# Changing an antibody Fv against acyl carrier protein

The target was a bacterial acyl carrier protein.

Target sequence: MADFEKIKSIIVEQLGVDESEVNIDAHFINDLGADSLDTVELVMALEEEFGVEISDEIAEKIQTVGDVIKHIDSLKQ

Starting Fv, with each chain numbered sequentially: VH: EVQLQQSGTVLARPGTSVKMSCKASGYDFIRKIIHWVKQRPGQGLEWIGSIAPRFGITNYKQKFKGKAKLTAVTSASTAYMEVNSLTNEDSAVYYCTRGAALRGLDYWGQGTLVTVSA VL: DIQMTQTTSSLSASLGDRVTIGCRASQDIGTSLNWYQQKPDGAVRLLIYYADELASGVPSRFSGSGSGTHFSLTISNLEQEDIGTYFCHQHKKSPRTFGSGTKLEIK

Here is the predicted structure of the unmutated complex.
Amino acid sequence: MADFEKIKSIIVEQLGVDESEVNIDAHFINDLGADSLDTVELVMALEEEFGVEISDEIAEKIQTVGDVIKHIDSLKQ
Amino acid sequence: EVQLQQSGTVLARPGTSVKMSCKASGYDFIRKIIHWVKQRPGQGLEWIGSIAPRFGITNYKQKFKGKAKLTAVTSASTAYMEVNSLTNEDSAVYYCTRGAALRGLDYWGQGTLVTVSA
Amino acid sequence: DIQMTQTTSSLSASLGDRVTIGCRASQDIGTSLNWYQQKPDGAVRLLIYYADELASGVPSRFSGSGSGTHFSLTISNLEQEDIGTYFCHQHKKSPRTFGSGTKLEIK
């Protein structure tokens, strides 16, 4: 996996959720209380942190913590 | 050097609309969210909504849905807010401000004063 | 909506004093709480984010504390330039909401 602990820390910070709620299967909207704009804002925070650019198409499809990890992993390669 | 330059004071009649601007400079406009905040005279700050210029996606406080419309022109690095059907309750200073990925609203425009009177 | 309450609407203090401004959330917001300063001319700046993190360029005499539903902003060694109105702001849930503000005056 990509740097899961760093990504988790950003999710906790950005969404104000408990660390124990953040697992690979967690849905940002359904499980973590985010709305669509919170998810977009999270994507932008991750882009800034990892120095990557997430495509508009992929950003709109991100739903789970696992989606974020997978996409960040593919960009760091 | 990050700046949000807002358009000037508006004197408006009830029932009309106003469209105000917020021109961003000193950063990559599409990488940050723009929020809008209302302050009536002698009162506190009230969040209106936000826009992600990259996607054109907006989010509004319920009372402002249908009342305010947020747009952005990325080629001009400018966000806009239109407030329709103006009443005295819409007389306020309106701020645009930049979101810093939930680390707060880190840069604020100087405000646009809107005065609605007959 | 999450209501943010600042019970004290105005506050007078002397130069050099230690001043504490409170803020209460209507439900648990963790540490998703920021503080803003509005100067008398209307200019607004971020002071504190995530309840206790000092924003860039903000003097160290400002500090924040709290979590859950009770939060405070402390100004140590009050200076003339600290005149203004202080707002707490939650970003745990939409709509993001501000407290009513606490106006700080120097007597």

Nothing was measured, and all structures and effects on binding are a model's predictions.

## Step 1: Heavy Arg31Lys/Ala101Ser and light Ser32Leu

Think of this trio as a predicted upgrade to binding; it became the working design. In CDR-H1, Lys31 gave up arginine's salt bridge to target Glu47. In CDR-H3, Ser101 traded packing on target Ala45 for glancing contacts with Gln14, Glu41 and Ala45, while light Leu32 just reached target Glu13. These faint contacts did not explain the gain or single out one change.

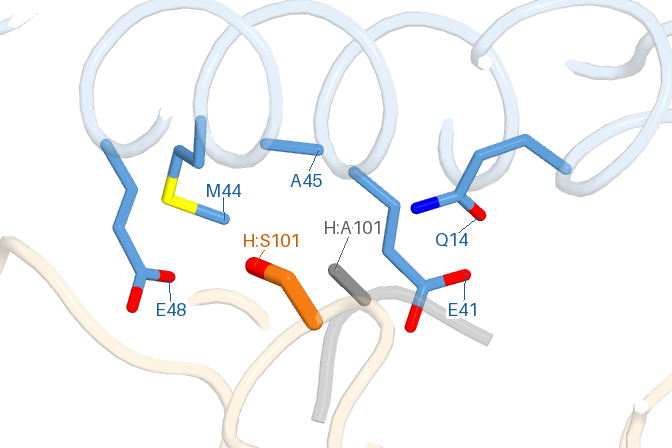
Heavy Ala101Ser near target Gln14, Glu41 and Ala45, with the old side chain gray, the new one orange and target residues blue. Each close-up shows one of several predicted models, with close polar atoms joined by dashes; only those that persist from model to model count as bonds in the text.

## Step 2: Heavy Ser50Thr/Phe55Leu and light Leu32Ser

Predicted binding deteriorated sharply after these changes, and the model could no longer place the antibody reliably. Heavy Phe55 in CDR-H2 had rested on target Val40, Asp56, Ala59 and Glu60, whereas heavy Ser50 and light Leu32 had only grazed the target. Losing the broad aromatic ring was a plausible cause, though not an isolated one.

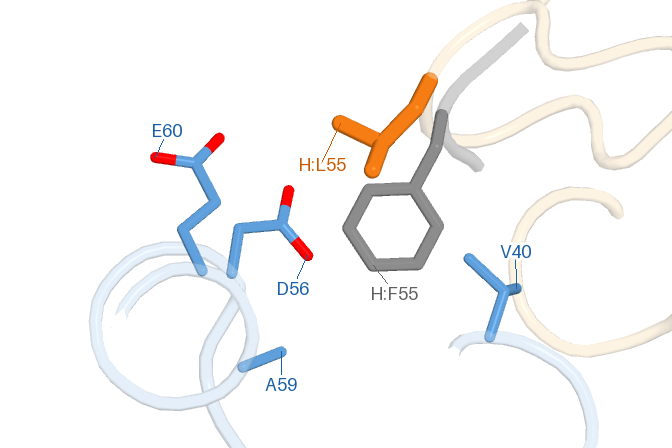
Heavy Phe55Leu beside target Val40, Asp56, Ala59 and Glu60.

## Step 3: Heavy Leu102Lys and light Lys92His

No effect on affinity was expected from this pair, and the working design stood. Heavy Leu102 had packed against target Gln14, while lysine merely brushed Glu13 and Gln14. Light His92 lay on target Gly16 as lysine had, suggesting some tolerance along this edge.

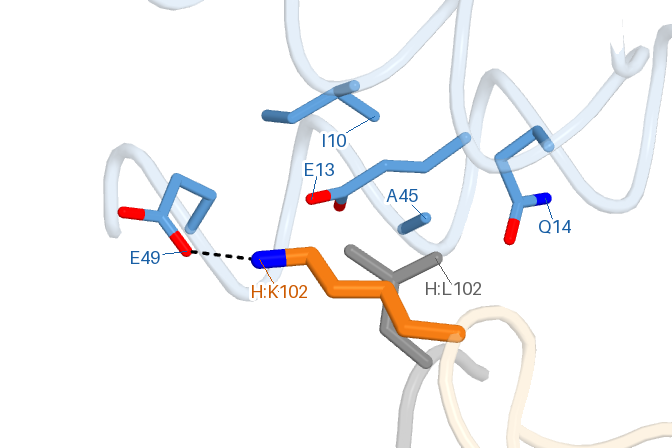
Heavy Leu102Lys near target Glu13 and Gln14.

## Step 4: Heavy Ala52Val

In the Ala52Val variant, the modelled interaction was greatly weakened, with no dependable binding arrangement. This CDR-H2 alanine had sat just within reach of target Leu37 and Val40. Valine suits such hydrophobic neighbours chemically, so its branched bulk was the likelier problem.

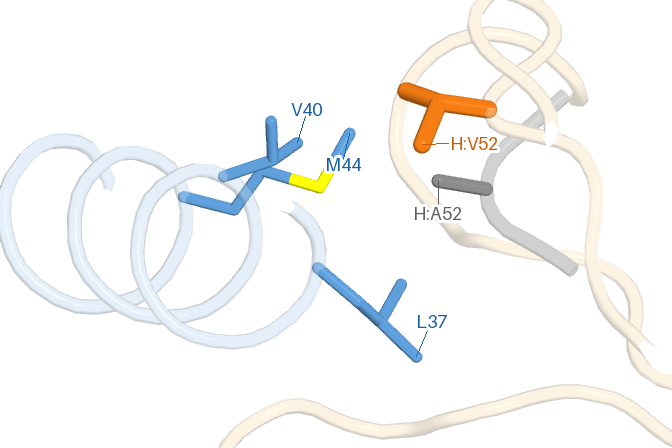
Heavy Ala52Val beside target Leu37, Val40 and Met44.

## Step 5: Heavy Phe55Trp/Ile57Arg

Think of this pair as a downgrade to predicted binding, which left the complex uncertain. Heavy Ile57 had packed on target Ser36 and Leu37, close to the patch under Phe55. Tryptophan may have been too large, or arginine too polar for a leucine surface.

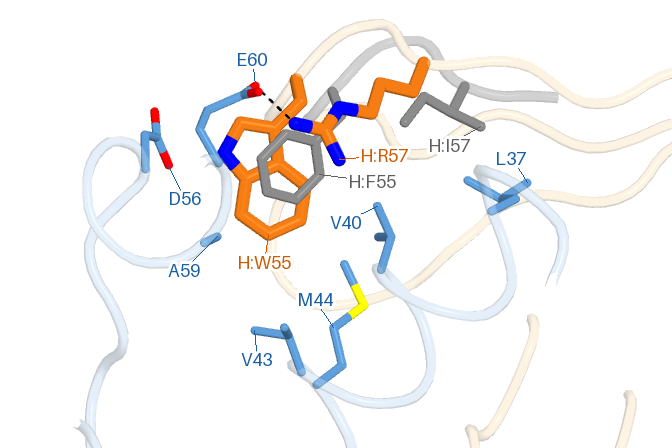
Heavy Phe55Trp/Ile57Arg near target Leu37, Val40, Asp56 and Glu60.

## Step 6: Heavy Ile33Ser

Computed binding deteriorated after Ile33Ser, and the antibody's placement became doubtful. The CDR-H1 isoleucine had covered target Glu41 and Met44. A small, polar serine probably could not replace that hydrocarbon surface.

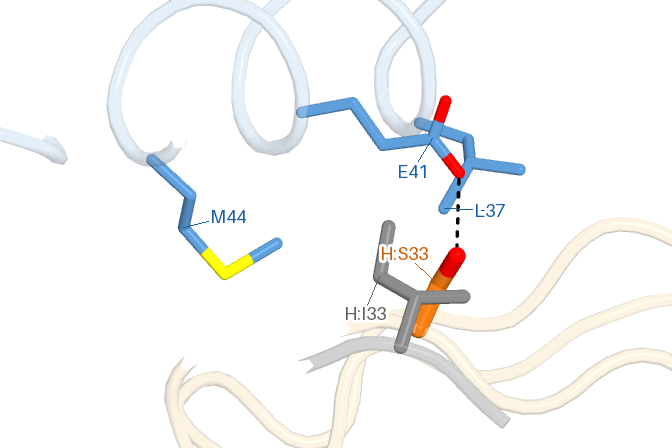
Heavy Ile33Ser facing target Leu37, Glu41 and Met44.

## Step 7: Heavy Phe55Lys

The predicted effect of Phe55Lys on affinity was severely detrimental, and no convincing complex emerged. Lysine might seem a natural partner for target Asp56 and Glu60, but phenylalanine had also covered Val40 and Ala59. This lone substitution suggested that the ring's packing mattered more than complementary charge.

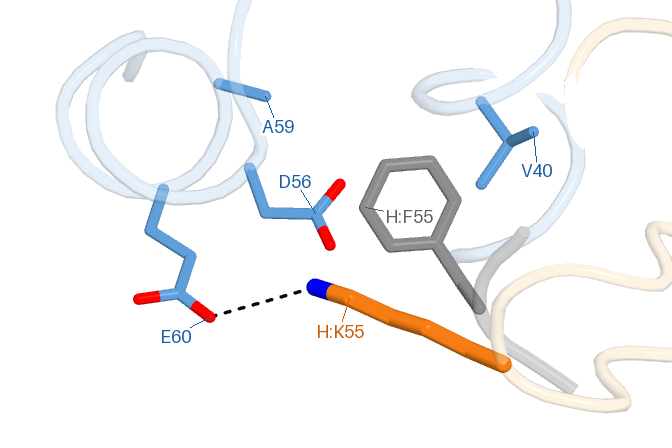
Heavy Phe55Lys beside target Val40, Asp56, Ala59 and Glu60.

## Step 8: Light Arg96Met

In the Arg96Met variant, the predicted interaction was strengthened, and the change joined the working design. The CDR-L3 arginine had formed a salt bridge with target Glu41, whereas methionine made no lasting target contact. The contacts did not explain the gain, although partly burying a charge can cost more in lost hydration than a salt bridge repays.

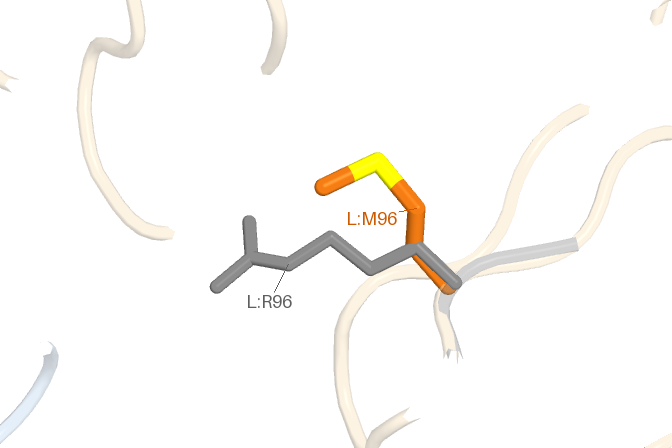
Light Arg96Met, with the old binder laid onto the new pose and no target residue close enough to draw.

## Step 9: Heavy Ala52Val/Ala100Leu and light Gly30Ser

Think of this combination as a predicted step down in binding, despite new packing at each changed site. Heavy Val52 met target Val40, heavy Leu100 spread over Glu41, Met44 and Ala45, and light Ser30 reached Gly16. Elsewhere, heavy Asn59 lost its hydrogen bond to target Asp35 and its packing on Leu37, and heavy Arg103 lost a salt bridge to Glu13. Given step 4, valine was the leading suspect.

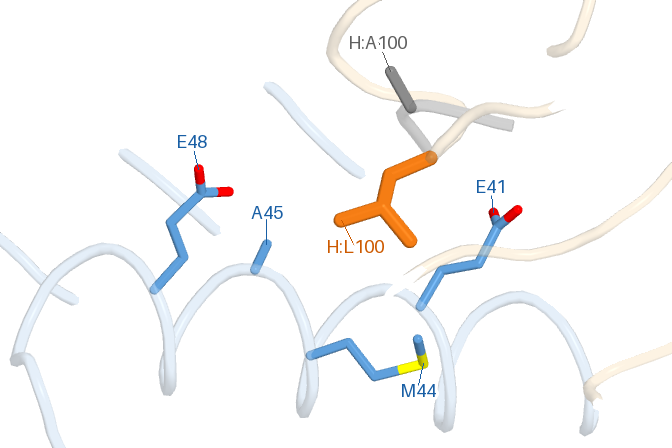
Heavy Ala100Leu near target Glu41, Met44 and Ala45, with the old binder laid onto the new pose.

## Step 10: Heavy Arg54Pro

Modelled binding deteriorated drastically after Arg54Pro, leaving no trustworthy placement. The arginine had formed salt bridges with target Glu47 and Asp56 and a hydrogen bond to the backbone of Ile54. Proline could supply none of these and may also have distorted CDR-H2.

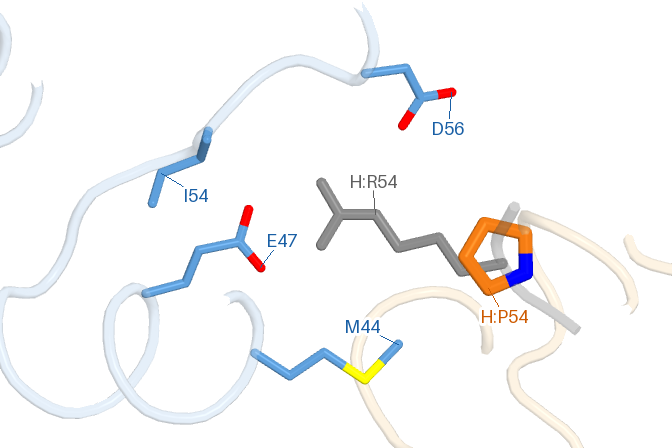
Heavy Arg54Pro near target Glu47, Ile54 and Asp56.

## Step 11: Heavy Ile33Leu/Ala52Val

The expected effect on affinity was strongly detrimental, and the model settled on no clear complex. Heavy Ile33 had been packing on target Glu41, with Ala52 skimming Leu37 and Val40. Valine alone had done similar damage, so this step said little about leucine.

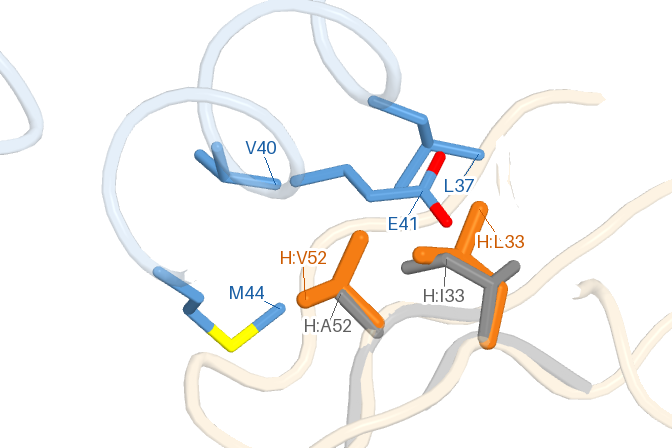
Heavy Ile33Leu/Ala52Val near target Leu37, Val40, Glu41 and Met44, with the variant laid onto the earlier design's pose.

## Step 12: Heavy Ile57Tyr/Thr58Val

In this variant, the computed interaction was much weakened. Tyr57 packed on target Val40 and Glu60 and hydrogen-bonded to Glu60, but abandoned isoleucine's packing on Leu37. Val58 only grazed that leucine, where threonine had made no stable contact. Covering Leu37 may have mattered more than the new bond, though the two changes were not separated.

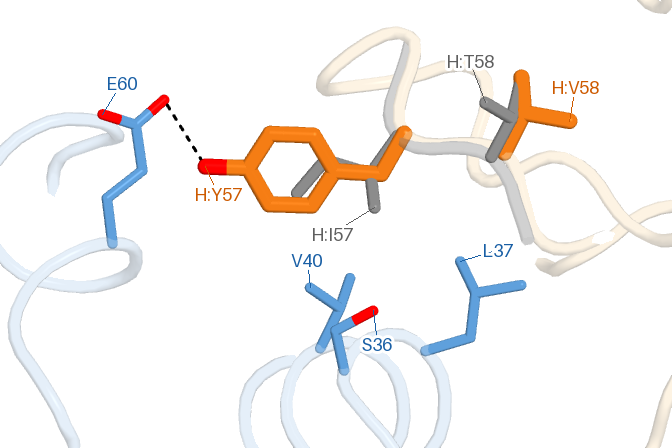
Heavy Ile57Tyr/Thr58Val near target Ser36, Leu37, Val40 and Glu60.

## Step 13: Heavy Ala52Val

Think of Ala52Val, now on the design carrying light Met96, as again a major downgrade to predicted binding. The complex was once more unresolved, reinforcing the inference that the space beside target Leu37 and Val40 suited alanine's small size.

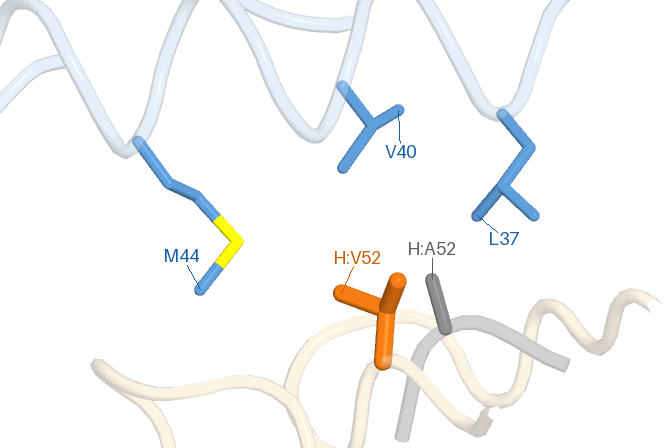
Heavy Ala52Val near target Leu37, Val40 and Met44.

## Step 14: Heavy Lys32Arg/Ala100Leu

Predicted binding improved after this pair, and both changes were kept. Heavy Lys32 no longer held its starting salt bridge to target Glu48, and the longer arginine restored it. Leu100 packed on target Met44 and Ala45, where alanine had only skimmed Glu41. Charge pairing and hydrophobic cover could each have helped, even though heavy Arg103 lost its bridge to target Glu13.

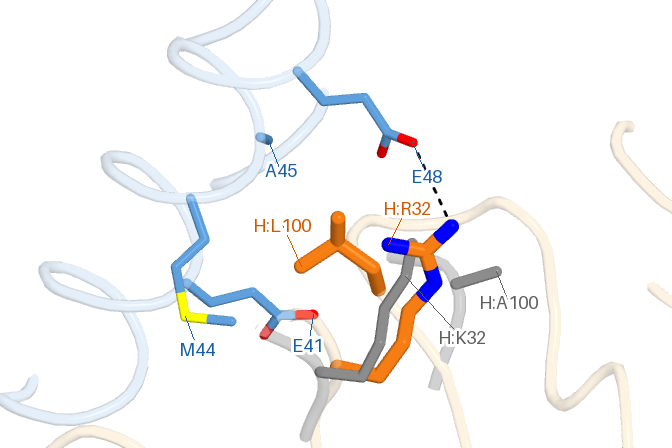
Heavy Lys32Arg/Ala100Leu near target Met44, Ala45 and Glu48, with the old binder laid onto the new pose.

## Step 15: Light Thr31Arg

The predicted effect of Thr31Arg on affinity was highly beneficial, and it entered the working design. Neither residue at this CDR-L1 position touched the target consistently, but heavy Phe55 gained packing on target Glu60, and light Lys92 on Gly16. Long-range attraction to the acidic target may have contributed, since the contacts hardly accounted for so large a gain.

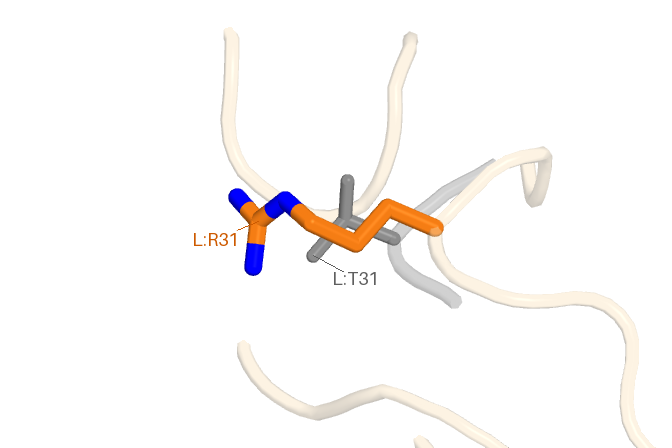
Light Thr31Arg, with no target residue close enough to draw.

## Step 16: Heavy Phe55Ile/Leu102Pro

In this variant, the modelled interaction was weakened. Ile55 retained target Val40 but lost Met44, Asp56, Ala59 and Glu60. Pro102 kept target Glu13 but lost Gln14, and light Tyr50 lost its hydrogen bond to Glu13. New contacts from heavy Leu100, heavy Ser101 and light Leu32 did not compensate. The shrunken footprint at position 55 fitted earlier results, though proline may have shared the blame.

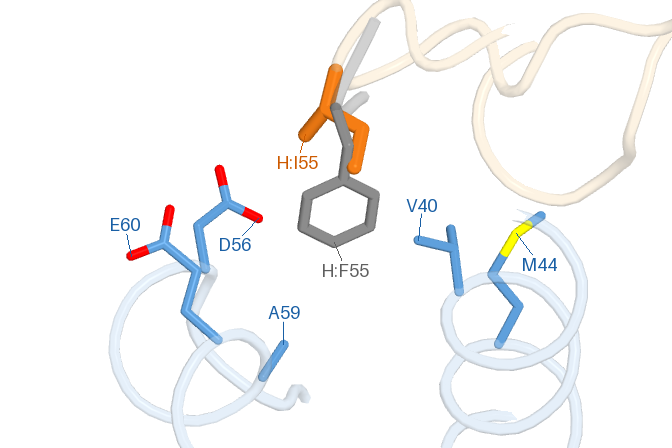
Heavy Phe55Ile beside target Val40, Met44, Asp56, Ala59 and Glu60.

## Step 17: Heavy Ile30Phe

Think of Ile30Phe as a setback for predicted binding. Both side chains made only marginal contact with target Met44, so the ring added no packing and the contacts left the decline unexplained.

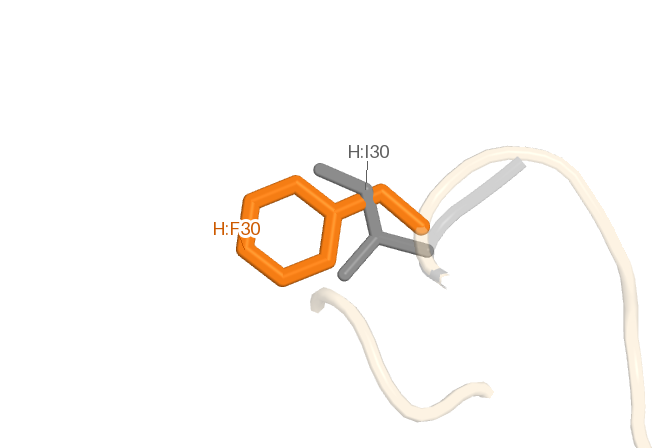
Heavy Ile30Phe, with no target residue close enough to draw.

## The final design

The best design was the one from step 15, carrying heavy Arg31Lys/Lys32Arg/Ala100Leu/Ala101Ser and light Thr31Arg/Ser32Leu/Arg96Met. It was predicted to bind far better than the starting Fv, with a confidently modelled interface.

Final sequence: VH: EVQLQQSGTVLARPGTSVKMSCKASGYDFIKRIIHWVKQRPGQGLEWIGSIAPRFGITNYKQKFKGKAKLTAVTSASTAYMEVNSLTNEDSAVYYCTRGLSLRGLDYWGQGTLVTVSA VL: DIQMTQTTSSLSASLGDRVTIGCRASQDIGRLLNWYQQKPDGAVRLLIYYADELASGVPSRFSGSGSGTHFSLTISNLEQEDIGTYFCHQHKKSPMTFGSGTKLEIK

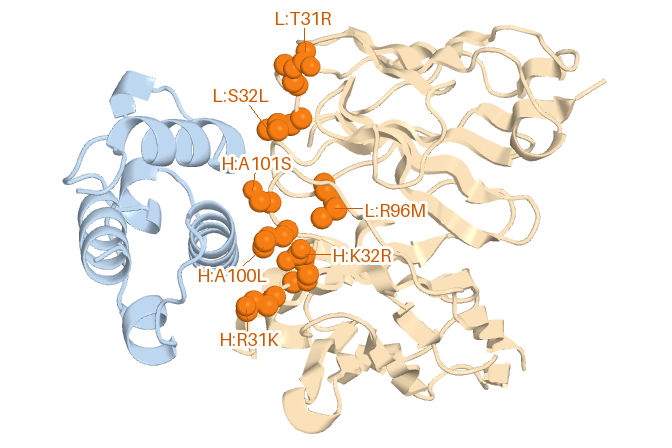
The final complex, with the target pale blue, the binder pale orange and the side chains that differ from the start as orange spheres.

## What this target wants from a binder

The predictions favored hydrophobic cover over the target helix bearing Leu37, Val40, Met44 and Ala45. The heavy chain supplied it with phenylalanine at 55, isoleucines at 33 and 57, and leucine at 100, alongside a small alanine at 52.

Around that patch, they favored arginines paired with target acids: heavy Arg54 with Glu47 and Asp56, and heavy Arg32 and Arg103 with Glu48. Hydrogen bonds ran from heavy Asn59 to target Asp35, heavy Ser101 to Gln14 and Glu41, and light Tyr50 to Glu13. In the light chain, arginine at 31 and methionine at 96 were preferred without steady target contact.

The predictions argued against serine at heavy 33, phenylalanine at heavy 30, valine at heavy 52 and proline at heavy 54. Every variant replacing heavy Phe55 or Ile57 also fared worse, though most carried other changes. Even on this acidic target, positive charge was favored only selectively: it was disfavored at heavy 55 and light 96.